Target: flagellar export chaperone FliS from Brevibacillus

Target sequence: MSNLLQQNAYLRNSIDTAQPAQLLIMLYDGAIKFAKLTIEAIKENKIVEAHNYNLRVQNIIEELMSTLNHDYEISKQLHSLYEFYLHLLITANMTKDIAPIQEFLAQFTELRNSWLQASKVARSNG

Starting nanobody, numbered sequentially along the chain: DVQLQESGGGLVQAGGSLRLSCAASGSLLSARLSGWWRQAPGKEREFVARISREGTTFLADSVKGRFTISIDSAENTLALQMNRLKPEDTAVYYCFAYYSRAYWGQGTQVTVSS

Structure prediction before any mutation:
């Protein structure tokens, strides 16, 4: 997973044309923040807060899906991953279980770090 | 509120087939996710299958290859085709549609006799 993003032309094109890597990392960090808040709200039995925080994460994932440029092969893989993440988030919101959110966090944080590393490589090569 | 109504449950012999249907009062193509969960006696509710508004499907490992999920957009119904049924598939099956929250059907009983 992580090395694929470092070599992907999609990230290089994004960085070169619009500095969208900053926006992407900000969206990832927002999703991670609200996912952590969702877990804490569930543990404290604050069901309405947990629902609303989880919904914010879902909205971010849909935003990421809507901005994919499907001219690139990596976007098909990202689309499948984002659909899986949406499934995890929805499952957690339906059941109020933290396990699906913990799985989301682990994978999404790794993906976020891969984007950060890919952006460093792209700037170094450019 | 979206209302969901399951139908098609019943008693079937092992190896047989059933088709569950779920009629929805709200558009299933506008849901983020639609699908089926089931609950066997004395067990926790478990995921069976889901379908996205774009038609991407995912099935639990225990039913993969035997069950198929689909949306009929013209009739606005969610279907679960269940083939090669086993006694372990015996459960109450619930359809759901998720928009900003989940809406559930009341459930339909599926019983598979050996």

All structures and binding outcomes described here were predicted by computation, and none was measured.

## Arg53 to Ala

Changing the nanobody's Arg53 to Ala, in CDR2, was predicted to weaken binding greatly. Arg53 had formed a salt bridge with target Glu62, which alanine cannot make, and the mutant could not be placed reliably on FliS. The charge pair probably helped anchor the loop.

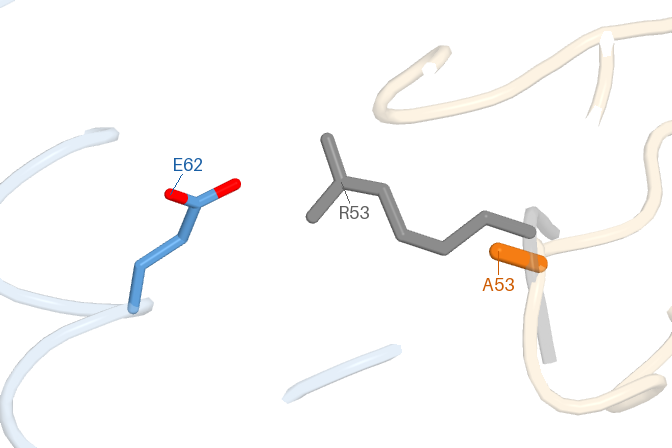
Arg53 to Ala, with the old side chain in gray, the new one in orange and target Glu62 in blue. Throughout, dashed lines are the polar contacts of just the one model drawn; the description keeps to bonds found in a majority of the models.

## Arg32 to Met

Arg32 to Met, in CDR1, was strongly disfavored by the calculation. The arginine had hydrogen-bonded to target Gln58 and Asn59 and formed a salt bridge with Glu62. Methionine is long but uncharged, which may explain why no dependable complex emerged.

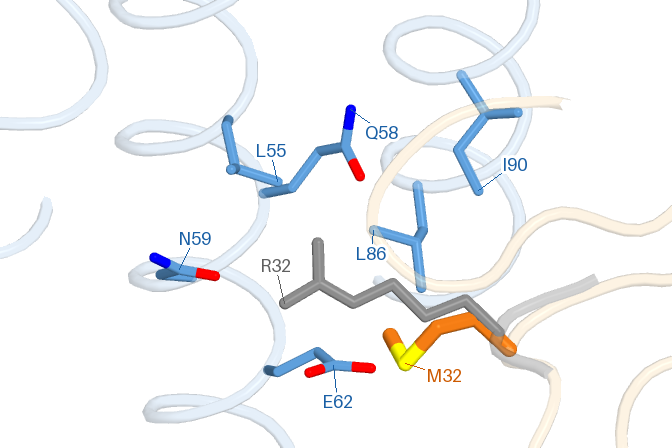
Arg32 to Met, overlaid on the earlier pose, with target Gln58, Asn59 and Glu62.

## Arg50 to Leu and Arg53 to Ser

Together, the CDR2 substitutions Arg50 to Leu and Arg53 to Ser were predicted to diminish binding sharply. Arg50 had hydrogen-bonded to target His87, and Arg53 had paired with Glu62. The mutant's placement was uncertain. Losing the salt bridge might have sufficed, but the two effects were not separated.

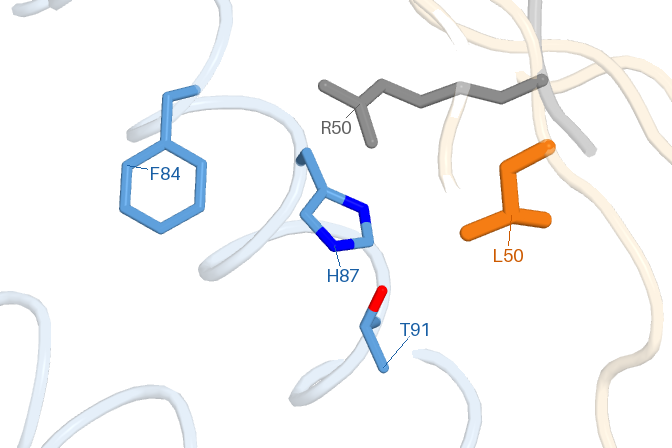
Arg50 to Leu with target Phe84, His87 and Thr91.

## Glu54 to His and Ser100 to Tyr

Glu54 to His in CDR2, with Ser100 to Tyr in CDR3, was predicted to strengthen binding, and this mutant became the best design so far. Glu54 had sat near the like charge of target Glu83, whereas His54 rested against target His79. Tyr100 kept the backbone hydrogen bond to target His51 but lost serine's contact with Leu55. Relief of charge repulsion was a plausible cause, although neither substitution was tried alone.

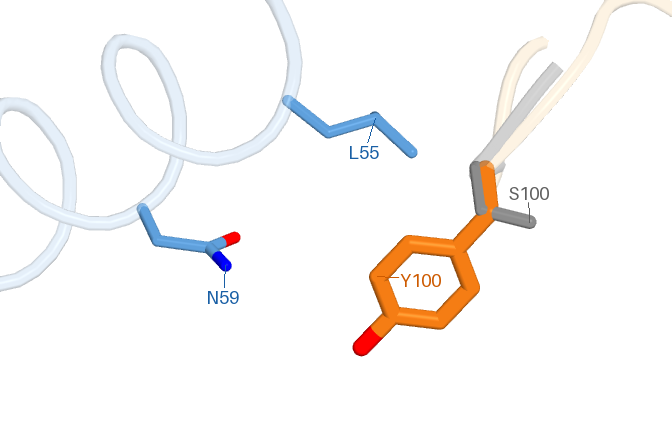
Ser100 to Tyr with target Leu55 and Asn59.

## Tyr98 to Trp and Ala102 to Ile

The CDR3 mutant combining Tyr98 to Trp and Ala102 to Ile was far inferior by the score. Tyr98 had hydrogen-bonded to target Gln58 and Asn93 and lain against Ile90 and Met94, while Ala102 also touched Met94. No trustworthy binding mode was found, perhaps because one or both larger side chains did not fit.

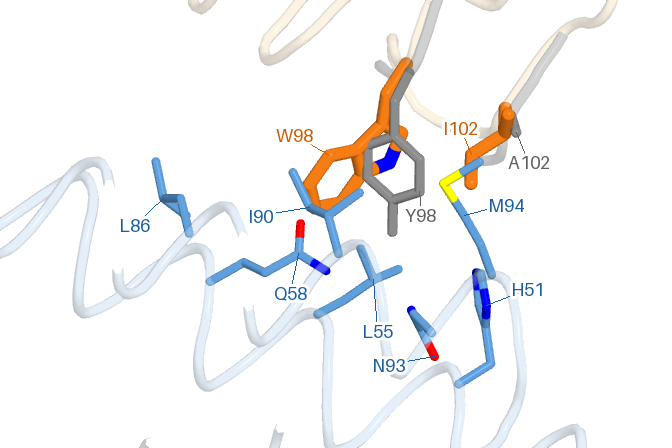
Tyr98 to Trp and Ala102 to Ile, overlaid on the earlier pose, with target Gln58, Ile90, Asn93 and Met94.

## Leu33 to Ala

Leu33 to Ala, in CDR1, was predicted to boost binding greatly and was carried forward. Leucine had pressed against target His87 and Ile90, while alanine only grazed Ile90. New contacts appeared elsewhere, between nanobody Trp37 and target Met94 and between nanobody Phe58 and target Glu83. The smaller side chain may have let the surrounding surfaces settle closer together.

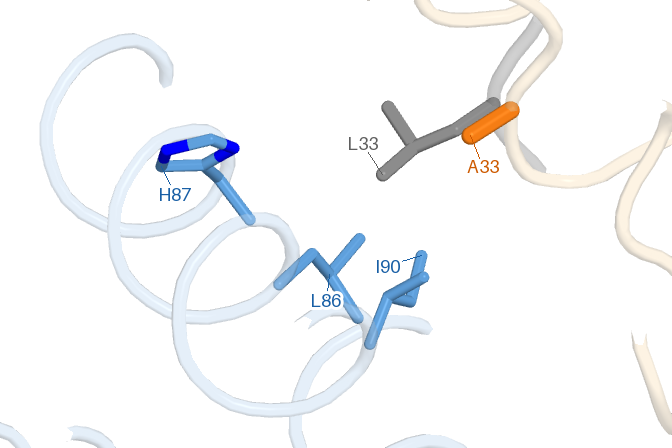
Leu33 to Ala with target Leu86, His87 and Ile90.

## Arg50 to Ser and Phe58 to Arg

Arg50 to Ser and Phe58 to Arg, both in CDR2, left predicted binding about the same, and the pair was not kept. Ser50 gave up arginine's hydrogen bonds to target His87 and Thr91. Arg58 retained phenylalanine's contacts with target Phe84 and His87, but not Glu83. Either these losses mattered little or opposing effects cancelled.

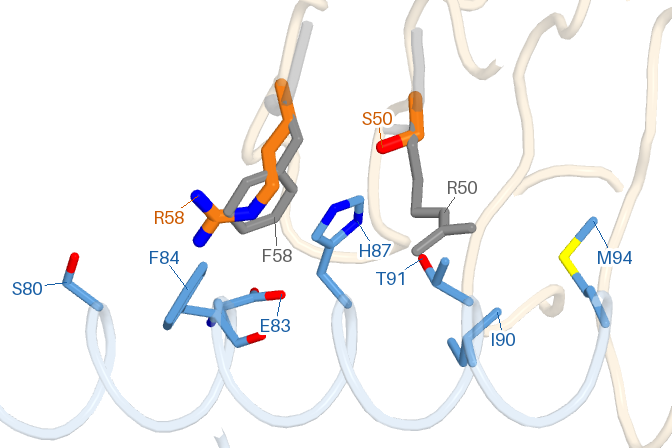
Arg50 to Ser and Phe58 to Arg with target Glu83, Phe84, His87 and Thr91.

## Phe96 to Glu

Phe96 to Glu, in CDR3, was neither favored nor disfavored by the calculation, so phenylalanine stayed. Both side chains lay against target Met94, suggesting that this contact did not require an aromatic ring.

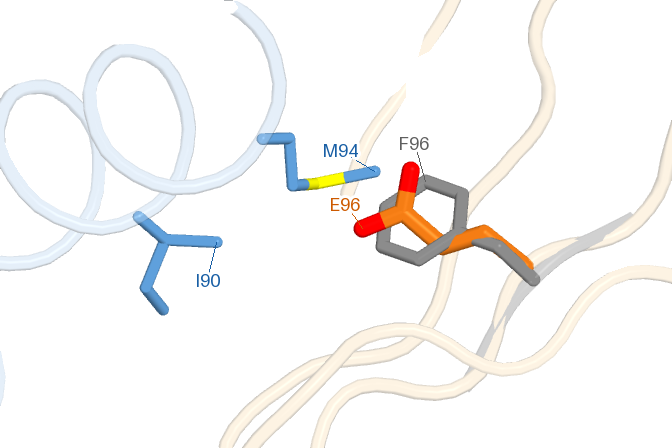
Phe96 to Glu with target Ile90 and Met94.

## Arg53 to Asn

Arg53 to Asn, in CDR2, was predicted to weaken binding. The salt bridge with target Glu62 gave way to a marginal contact. As with alanine, the replacement probably lacked the reach and positive charge that suit this glutamate.

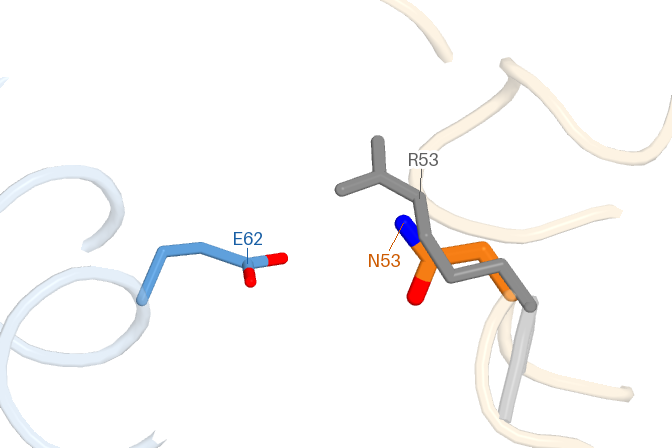
Arg53 to Asn with target Glu62.

## Phe58 to Leu and Tyr98 to Phe

Phe58 to Leu in CDR2, with Tyr98 to Phe in CDR3, was about level by the score and was not adopted. Leu58 touched only target His87. Phe98 lost the hydrogen bonds to target Gln58 and Asn93, but its ring nestled among those residues, Leu55, Ile90 and Met94. Nanobody Arg50 gained a salt bridge and a hydrogen bond with target Glu83, and nanobody Trp37 reached Thr91. The tyrosine hydroxyl seemed dispensable, though these gains could have masked a cost.

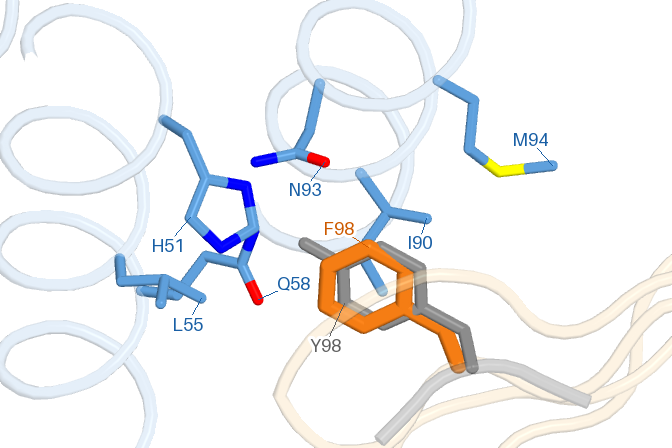
Tyr98 to Phe with target Leu55, Gln58, Ile90, Asn93 and Met94.

## Arg50 to Trp and Phe58 to Asp

The CDR2 pair Arg50 to Trp and Phe58 to Asp was disfavored by the calculation. Trp50 still hydrogen-bonded to target His87 but lost Ile90 and Thr91, and Asp58 retained only the His87 contact. Placing an acid near target Glu83 may have hurt, as may tryptophan's bulk.

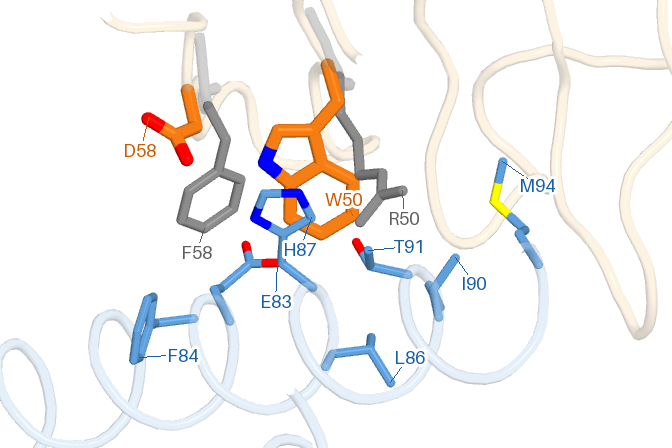
Arg50 to Trp and Phe58 to Asp with target Glu83, Phe84, His87 and Thr91.

## Ser52 to Lys

Ser52 to Lys, in CDR2, was predicted to diminish binding greatly. A hydrogen bond to target Glu83 became a salt bridge, but other contacts shifted: nanobody Arg32 lost its salt bridge with target Glu62, and nanobody Trp37 moved from target Met94 to Thr91. Accommodating the long lysine apparently cost more than the new charge pair returned.

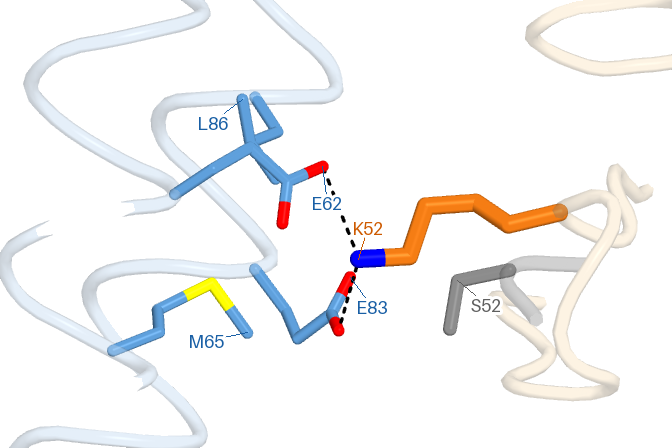
Ser52 to Lys with target Glu62 and Glu83.

## Tyr98 to Met

Tyr98 to Met, in CDR3, was far inferior by the score. Methionine only brushed target Gln58, Ile90 and Asn93, losing tyrosine's hydrogen bonds and close packing. Since phenylalanine had been tolerated in a double mutant, the missing ring was the likelier cause.

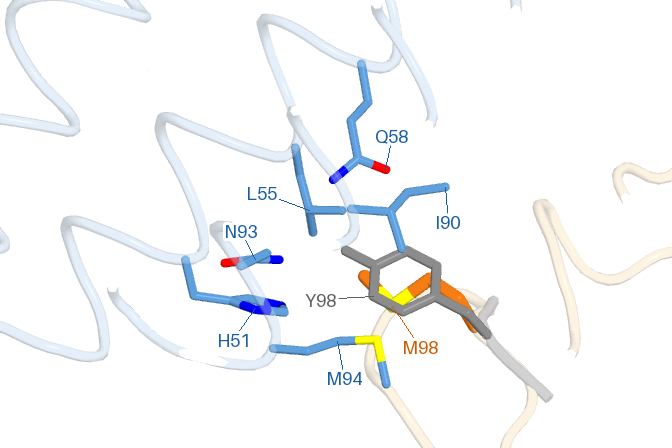
Tyr98 to Met with target Gln58, Ile90, Asn93 and Met94.

## Arg50 to Ser

Arg50 to Ser alone, in CDR2, was predicted to strengthen binding and gave the new best design so far. Serine scarcely reached target His87, giving up hydrogen bonds to His87 and Thr91 and contact with Ile90, so the contacts did not explain the gain. The result implied that Phe58 to Arg had offset this benefit in the earlier pairing.

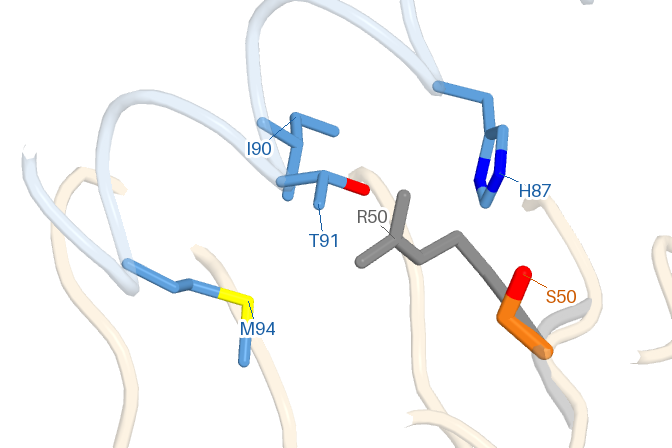
Arg50 to Ser with target His87, Ile90 and Thr91.

## Arg32 to Lys and Tyr98 to Ile

Arg32 to Lys in CDR1, with Tyr98 to Ile in CDR3, was heavily disfavored by the calculation. Both original residues had hydrogen-bonded to target Gln58, and the mutant had no well-defined position on FliS. Lysine keeps the charge without arginine's forked hydrogen-bonding group, and isoleucine has no ring, so either could have contributed.

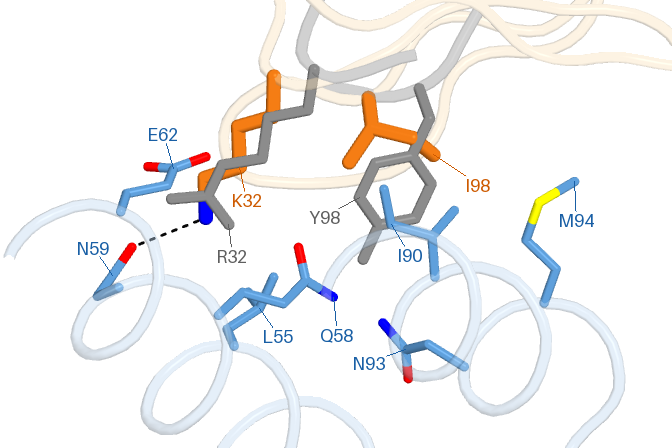
Arg32 to Lys and Tyr98 to Ile with target Gln58, Asn59, Glu62 and Asn93.

## Arg32 to His

Arg32 to His, in CDR1, was predicted to weaken binding. Histidine made only glancing contact with target Glu62 and Ile90, losing the salt bridge and the hydrogen bonds to Gln58 and Asn59. Nanobody His54 also shifted from target His79 to Met65. A shorter, mostly neutral side chain probably could not sustain arginine's polar network.

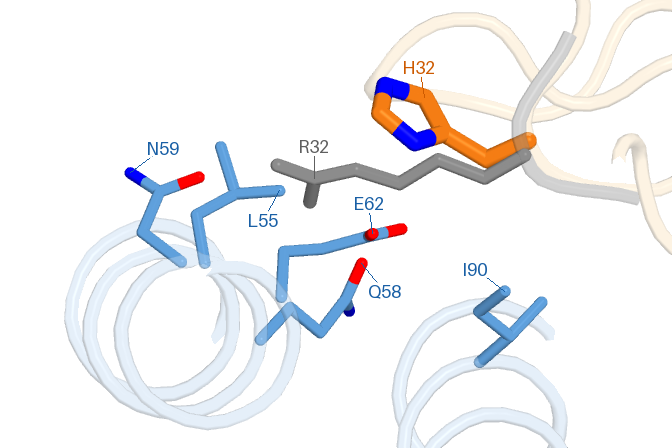
Arg32 to His with target Gln58, Asn59, Glu62 and Ile90.

## The resulting design

The overall best design carried Leu33 to Ala, Arg50 to Ser, Glu54 to His and Ser100 to Tyr. It was far superior to the starting nanobody by the score, and its interface was predicted with confidence.

Final sequence: DVQLQESGGGLVQAGGSLRLSCAASGSLLSARASGWWRQAPGKEREFVASISRHGTTFLADSVKGRFTISIDSAENTLALQMNRLKPEDTAVYYCFAYYYRAYWGQGTQVTVSS

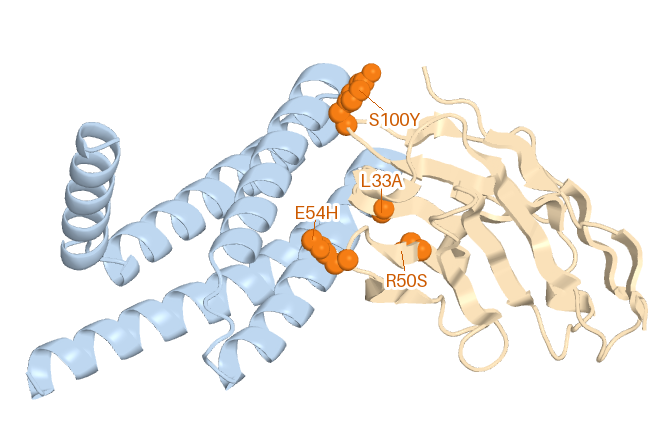
The final complex, with FliS in pale blue, the nanobody in pale orange and the substituted side chains as orange spheres.

## What the predictions favored against FliS

The predictions favored arginine at nanobody positions 32 and 53, both pairing with target Glu62, with Arg32 also hydrogen-bonding to Gln58 and Asn59. Position 98 was best served by tyrosine, or possibly phenylalanine, against target Gln58, Ile90 and Met94. Nanobody Trp37, Phe96, Ala102 and Trp104 surrounded target Met94, although position 96 also tolerated glutamate.

Around target Glu83, the favored design used small hydrogen-bonding residues, Ser52 and Thr56, and histidine in place of an acid at position 54. Nanobody Phe47 and Phe58 covered target His87. Small side chains were preferred at positions 33 and 50, even at the expense of direct contacts.

The calculations argued against replacing Arg32 or Arg53, putting lysine at position 52, or exchanging the ring at position 98 for methionine. On the weaker evidence of double mutants, they also discouraged tryptophan or isoleucine at position 98 and charged residues at position 58.